Side-chain changes in a minibinder against an Acinetobacter NTP pyrophosphatase

The starting design was a helical minibinder of 73 residues, and modelling found no reliable placement for it on its target, a non-canonical purine NTP pyrophosphatase from Acinetobacter. All structures and binding effects described here were predicted by computation, not measured.

Target sequence: MKIIVTTGNPHKLRELDYYMRGTGVTFESRKTKIEELQTFDENELLKDKLEKAFARFKEPVLVEHASLYLEIMNGFPGGLTEVFWETLQADKFCDLFKNTKILAKTSIGFCDGKKIYSFEGVSEGTVSVEPRGDRDFQWDCVFIPTGYDKTYAELGDEKLEISMRKNAFDEFRSFIIGSL

Starting binder: MPAAALSRRRRSELRQILRQLASYPPDSPGFKAAFKRFIEFLEEEKDYLKNQDGEDYEYLKEALRRLRRWRRR

Predicted starting complex, target first:
């Protein structure tokens, strides 16, 4: 089954192929900028993004959104993660929130052409005292998963087996296999 | 536009508040002023949502409670 994805990010595409290996799913990247709603309600963000993507391509399509939830803020920024991260950047994010509990979530929206589905995975962790590792992928350089003393960026390929993205795609994988 | 979605103007204001927070040491007068403005921004959004989106209203109400306690320690 061919599924359209809107990201052109090679890092994201490599992980997608890895997670769905052996399922008969193939991803076709159609790099498209879809403006994300900046909203307190992440479910509205995901639904809006999925509807826009399907309206554009009219083919099976998958979208995803990754978000951060700070315990000290009752889960803020959530759906406003993009505004927070792009404005603060790694160094100031750590300065403000170091050593606080944080949850990272990947949400997946899938439209098969008839129905929409959503899946999610979470990873609990702590904000690093300072950014560590490669800074090329989102907040990986500031997120230390529970049970580890390294950031996602420092973990490298080990992240692939423990991340919120893996957990979300495990649900999607089970859904696809159960639908065959 | 859903009620919980920020307009372009409000997104710009949030970005400016966050830049101010990033510009100052946490114990400085500048940081305290920026943090107060951040609390006010959230209060304004909470009040806007009060009769439009009960879940997002309660979400912001609790976020404000926790943020106020966090900075008083």
């Amino acid at each position: 089954m061919k599924i359209i994805v809107t990201t052109g990010n090679p890092h994201k595409l490599r992980e997608l192929d890895y997670y769905m290996r052996g399922t008969g799913v193939t991803f076709e990247s159609r790099k498209t900028k879809i403006e994300e709603l900046q909203t307190f309600d992440e479910n509205e963000l995901l639904k809006d993004k999925l509807e826009k993507a399907f309206a554009r391509f009219k083919e099976p399509v998958l979208v995803e959104h990754a978000s951060l939830y700070l315990e000290i803020m009752n889960g803020f920024p959530g759906g406003l993660t993009e505004v927070f991260w792009e404005t603060l950047q790694a160094d100031k994010f750590c300065d403000l929130f170091k050593n606080t509990k944080i949850l990272a979530k990947t949400s997946i929206g899938f439209c098969d052409g008839k129905k929409i589905y959503s899946f999610e995975g979470v990873s609990e962790g702590t904000v690093s005292v300072e950014p560590r590792g490669d800074r090329d992928f989102q907040w990986d350089c500031v997120f230390i998963p529970t049970g580890y003393d390294k950031t996602y960026a420092e973990l490298g390929d080990e992240k692939l087996e423990i991340s919120m993205r893996k957990n979300a795609f495990d649900e999607f994988r089970s859904f696809i296999i159960g639908s065959l | 536009m859903p009620a919980a979605a920020l307009s372009r103007r409000r997104r710009s204001e949030l970005r400016q508040i966050l830049r101010q927070l990033a510009s100052y040491p946490p114990d400085s007068p500048g940081f305290k002023a920026a943090f107060k403005r951040f609390i006010e921004f959230l209060e304004e959004e909470k009040d806007y949502l009060k009769n439009q989106d009960g879940e997002d209203y309660e979400y912001l109400k609790e976020a404000l409670r926790r943020l106020r306690r966090w900075r008083r320690r």

(1) The first variant had tyrosine in place of Trp70, in the binder's third helix. With the starting design unplaced, the tryptophan had no assignable partners. Predicted binding was weakened relative to the running best, at this point the starting design. The variant was also unplaced, so no contact explained the loss.

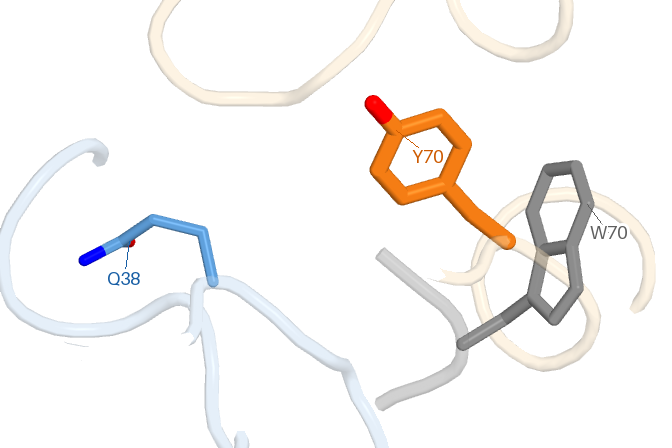
Tyrosine in place of Trp70 near target Gln38, with the earlier binder overlaid on the variant's pose; old side chains are gray, new ones orange and target residues blue. Each close-up shows one of several predicted models, with close polar atoms joined by dashes; the text counts only contacts that most of the models share.

(2) Isoleucine in place of Leu60 was combined with tyrosine in place of Trp70, both third-helix positions without known partners. The pair appeared to leave predicted affinity lower. The binding position remained uncertain, and the isoleucine's own effect could not be judged.

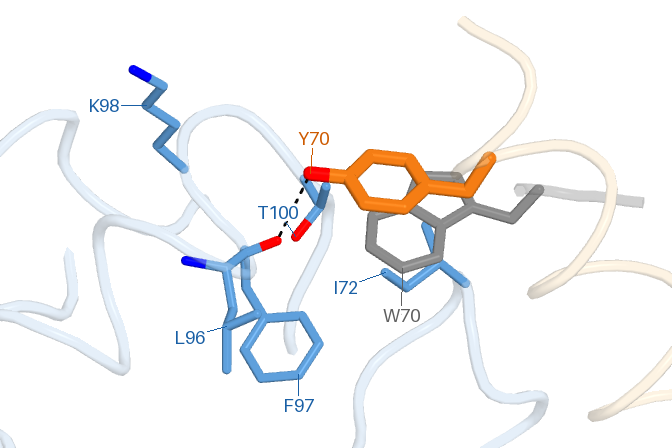
Tyrosine in place of Trp70, with target Ile72, Leu96, Phe97, Lys98 and Thr100.

(3) Asparagine in place of Ala63 put a polar amide at another third-helix position with no defined contacts. Against the running best, this variant lost on predicted affinity. It found no dependable pose. Asparagine favors helices less than alanine does, which may have contributed.

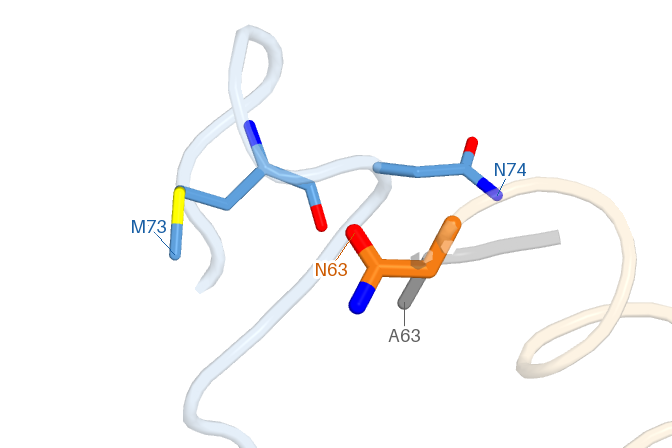
Asparagine in place of Ala63, with target Met73 and Asn74.

(4) Glycine in place of Ala63 removed the methyl group from the same position. The modelled interaction with the target suffered, and the placement stayed unresolved. Both replacements tried here were poorer helix formers than alanine, so a less stable helix was a possible common cause.

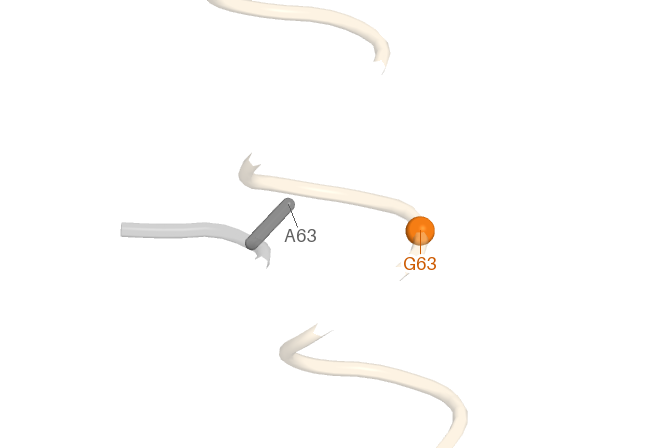
Glycine in place of Ala63, with the earlier binder overlaid on the variant's pose and no target residue near enough to draw.

(5) Isoleucine in place of Leu21, in the first helix, accompanied tyrosine in place of Trp70. Neither original residue had an established contact. Together the changes impaired predicted binding, again without a reliable pose. Every variant containing Tyr70 had fared worse, suggesting a preference for the larger indole ring.

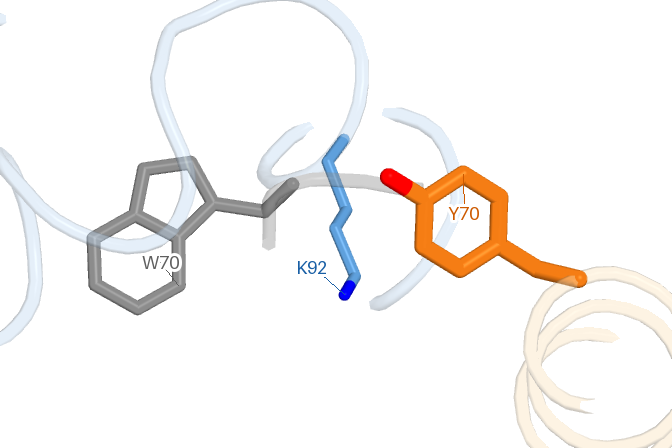
Tyrosine in place of Trp70 near target Lys92, with the earlier binder overlaid on the variant's pose.

(6) Isoleucine in place of Glu45 exchanged a negative charge for a branched hydrocarbon in the second helix, where no target partner was known. With the running best as the baseline, the change lowered predicted affinity. The complex remained too uncertain to suggest why.

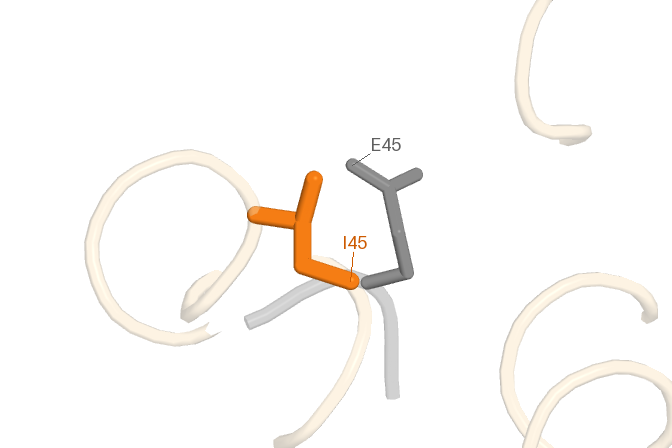
Isoleucine in place of Glu45, with the earlier binder overlaid on the variant's pose and no target residue within drawing range.

(7) Tyrosine in place of Glu62 introduced an aromatic ring at a third-helix position that likewise lacked assigned partners. Binding was predicted to be weaker than that of the running best. No credible interface emerged to account for this.

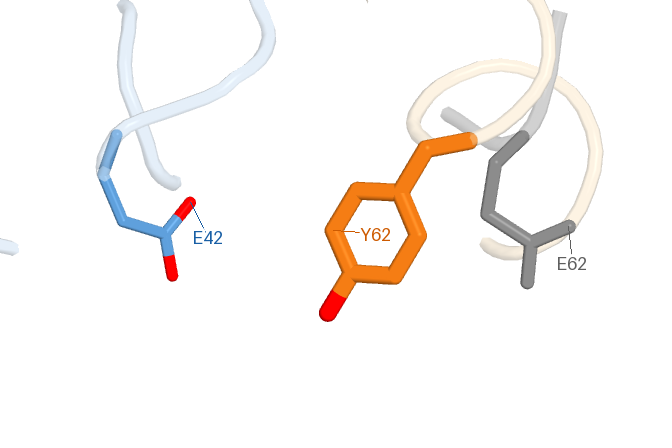
Tyrosine in place of Glu62 near target Glu42, with the earlier binder overlaid on the variant's pose.

(8) Threonine in place of Leu67, whose contacts were undetermined, made a third-helix side chain smaller and more polar. The change seemed to leave computed affinity lower. This variant could not be positioned reliably either, and the starting design remained the running best.

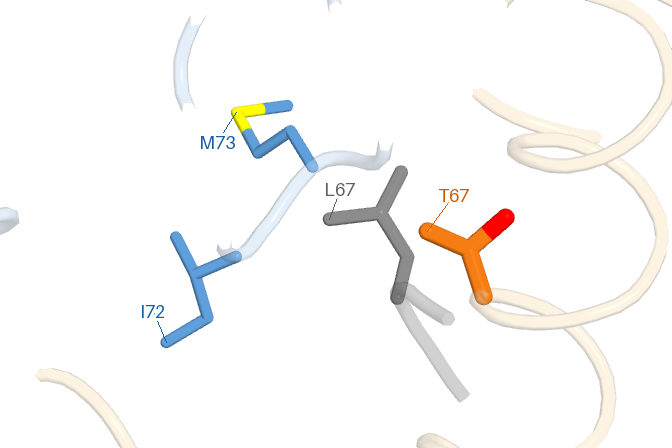
Threonine in place of Leu67, with target Ile72 and Met73.

(9) Glutamine in place of Arg11 and phenylalanine in place of Leu14 were introduced together in the first helix, where neither old residue had defined contacts. The variant won on predicted affinity and became the running best. It also adopted a well-defined pose, with Gln11 against target Gln38 and Phe14 against target Phe76, Leu80 and Val83. The aromatic ring plausibly filled this hydrophobic patch better than leucine, and removing a positive charge may also have helped. Neither change was tested alone, and both were carried forward.

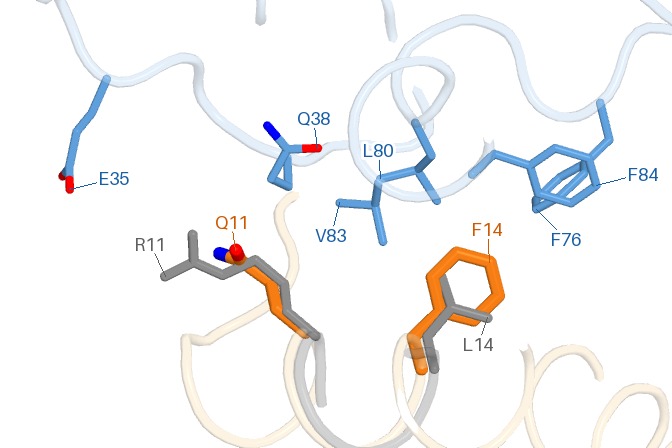
Glutamine in place of Arg11 and phenylalanine in place of Leu14, with target Glu35, Gln38, Phe76, Leu80, Val83 and Phe84.

(10) Asparagine in place of Leu6 was paired with threonine in place of Ala22. Leu6, in the binder's N-terminal loop, had rested on target Phe40 and Leu80 and shared a main-chain hydrogen bond with target Gln38. Ala22, in the first helix, had touched target Lys92 and hydrogen-bonded to it through its own backbone. The predicted interaction suffered greatly, and the defined pose was lost. An amide was probably a poor substitute for leucine against nonpolar residues, although the β-branched threonine could also have disturbed the helix.

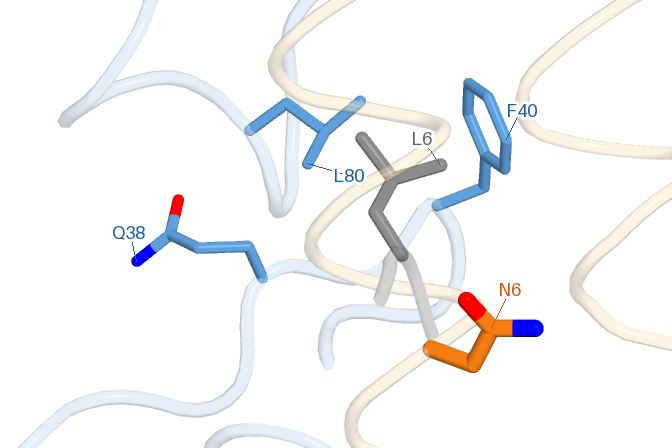
Asparagine in place of Leu6, with the variant overlaid on the earlier design's pose beside target Gln38, Phe40 and Leu80.

(11) Tyrosine in place of Leu49 enlarged a second-helix residue that had only grazed target Phe40. The change impaired predicted binding. The tyrosine made equally marginal contact, while binder Ala4 lost its main-chain hydrogen bond with Phe40 and binder Leu6 no longer lay against that ring. The added bulk may have displaced the N-terminal loop. Binder Asp56 was no longer close to the like charge of target Asp41, but any relief was evidently insufficient.

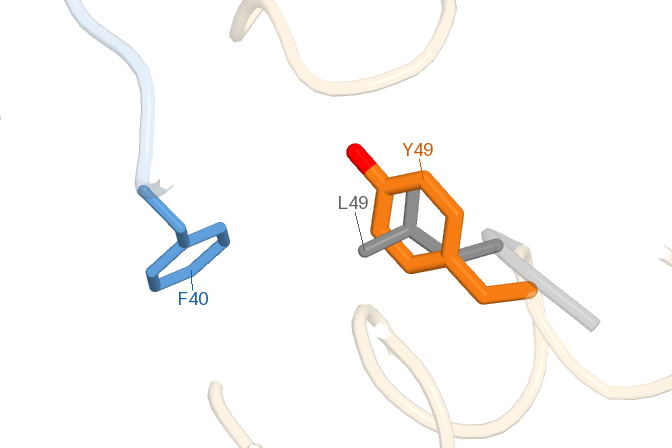
Tyrosine in place of Leu49, with target Phe40.

(12) Threonine in place of Pro26 altered the loop after the first helix, where the proline had just brushed target Asp95. The change raised predicted affinity by a large margin and was kept in the new running best. Thr26 itself made only light contact with target Lys92, Asp95 and Leu96. Elsewhere, binder Ala22 came to rest on target Leu88 and binder Leu67 gained a main-chain hydrogen bond with target Ile72, although the bond between binder Ala4 and target Phe40 was lost. Removing proline's backbone constraint may have let the helices seat more favorably.

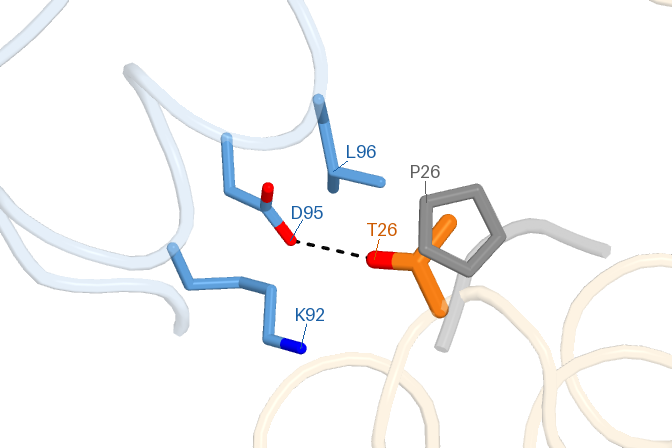
Threonine in place of Pro26, with target Lys92, Asp95 and Leu96.

(13) Isoleucine in place of Leu49 was combined with tyrosine in place of Leu60. In the running best, both leucines lay against target Phe40. Predicted binding was greatly weakened. Ile49 retained that contact, whereas Tyr60 lost it and merely skimmed target Met73, Asn74 and Phe76. Binder Pro2, Tyr59 and Arg66 also lost contact with target Glu44, Phe40 and Asn74, respectively. The tyrosine may have been too large for the space beside Phe40, but its effect could not be separated from that of the isoleucine.

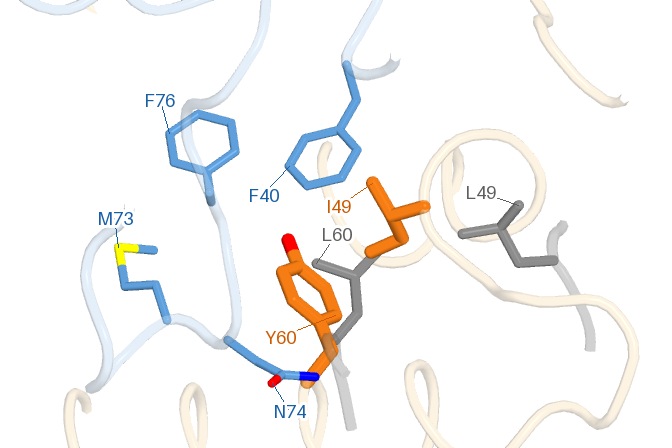
Isoleucine in place of Leu49 and tyrosine in place of Leu60, with the earlier binder overlaid on the variant's pose beside target Phe40, Met73, Asn74 and Phe76.

(14) Histidine in place of Ala22 extended a side chain that had been touching target Leu88. The change appeared to leave predicted affinity higher, and this variant became the running best. His22 lay against target Leu88 and Gln89 and hydrogen-bonded to the Leu88 backbone. Binder Leu18 and Leu21 also gained contact with Leu88, and Thr26 formed a hydrogen bond with target Lys92. The imidazole, offering both a flat surface and a hydrogen-bond donor, probably helped secure this end of the first helix.

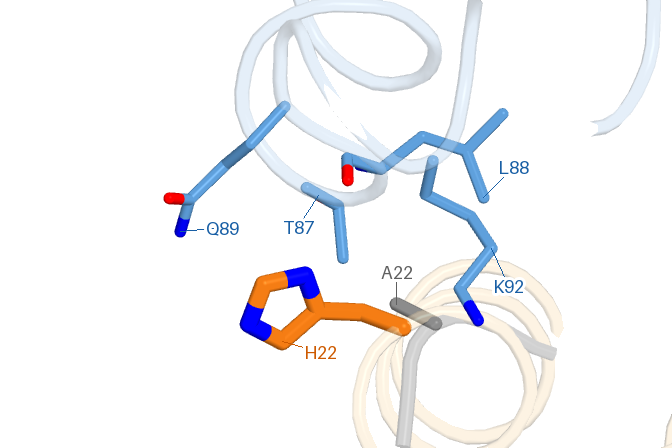
Histidine in place of Ala22, with target Thr87, Leu88, Gln89 and Lys92.

(15) Threonine in place of Leu67 was tested again, now in a binder where the leucine contacted target Met73 and shared a main-chain hydrogen bond with target Ile72. The variant lost heavily on predicted affinity and could no longer be placed reliably. A short, polar, β-branched residue probably offered less hydrophobic surface and less helix stability, consistent with the earlier result at this position.

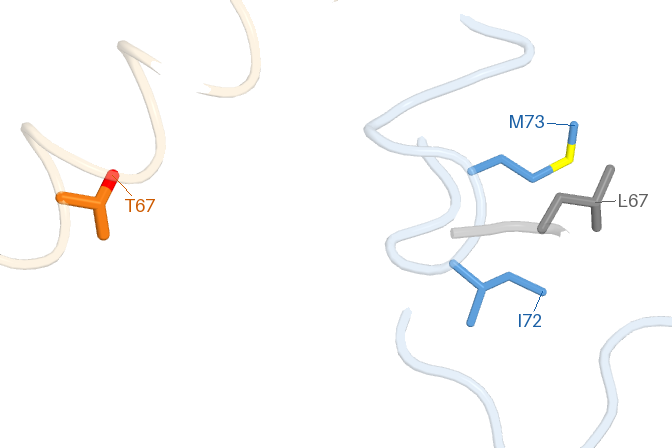
Threonine in place of Leu67, with the variant overlaid on the earlier design's pose beside target Ile72 and Met73.

(16) Glutamine in place of Tyr59 and lysine in place of Arg66 both altered the third helix. Tyr59 had contacted target Phe40, Asn74, Gly75 and Phe76, with hydrogen bonds from its side chain to the Gly75 and Phe76 backbone and from its main chain to Asn74. Arg66 had lain along target Ile72 and Asn74 and hydrogen-bonded to the Glu71 backbone. The modelled interaction suffered severely, and neither new residue held a persistent target contact. Binder Leu60, Ala63 and Leu64 gained contacts around target Ile72 and Met73, but Ala4 and Leu60 left target Phe40, and Leu18 left target Leu88. The replacements probably could not reproduce the combined packing and hydrogen bonding of the phenol and guanidinium groups, though their separate effects were unknown.

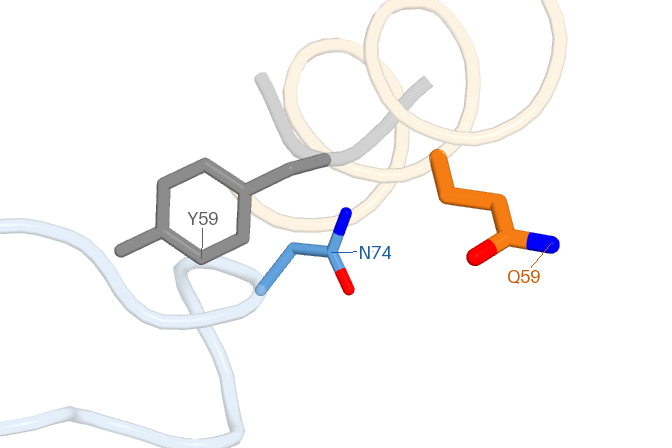
Glutamine in place of Tyr59 near target Asn74, with the earlier binder overlaid on the variant's pose.

The best design overall was variant 14, carrying Gln11, Phe14, His22 and Thr26. It had a confidently modelled interface and far better predicted binding than the start.

Final binder: MPAAALSRRRQSEFRQILRQLHSYPTDSPGFKAAFKRFIEFLEEEKDYLKNQDGEDYEYLKEALRRLRRWRRR

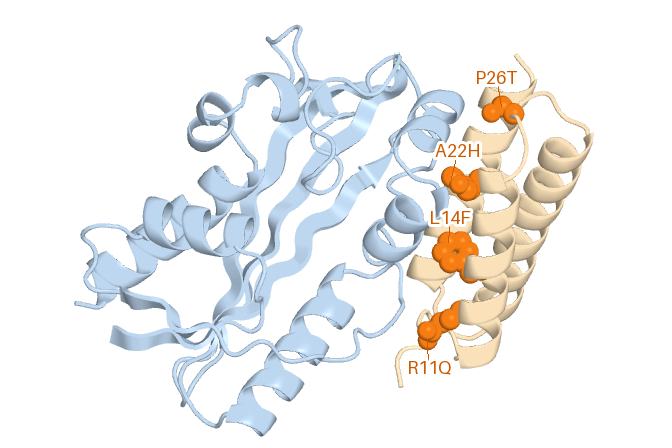
The final complex, with the target pale blue, the binder pale orange and side chains differing from the start as orange spheres.

Overall, the predictions favored broad hydrophobic coverage of this target, edged with hydrogen bonds to its backbone. On the binder's first helix, this meant an aromatic residue at 14 against target Phe76, Leu80 and Val83, together with a neutral amide at 11. Leucines at 18 and 21 and histidine at 22 surrounded target Leu88, and threonine was preferred to proline at 26. On the third helix, Tyr59 and Arg66 bonded to the target loop spanning Glu71 to Phe76, Leu67 covered target Met73, and Trp70 met target Ile72, Leu96 and Phe97. Leucines at binder positions 6, 49 and 60 suited the surface around target Phe40 and Leu80.

The predictions disfavored threonine at binder position 67, poor helix formers at 63, and tyrosine at 49, 62 or 70, as well as isoleucine at 45. On the weaker evidence of paired changes, they also argued against a polar residue at 6, added bulk at 60, and replacing Tyr59 and Arg66 with flexible polar side chains.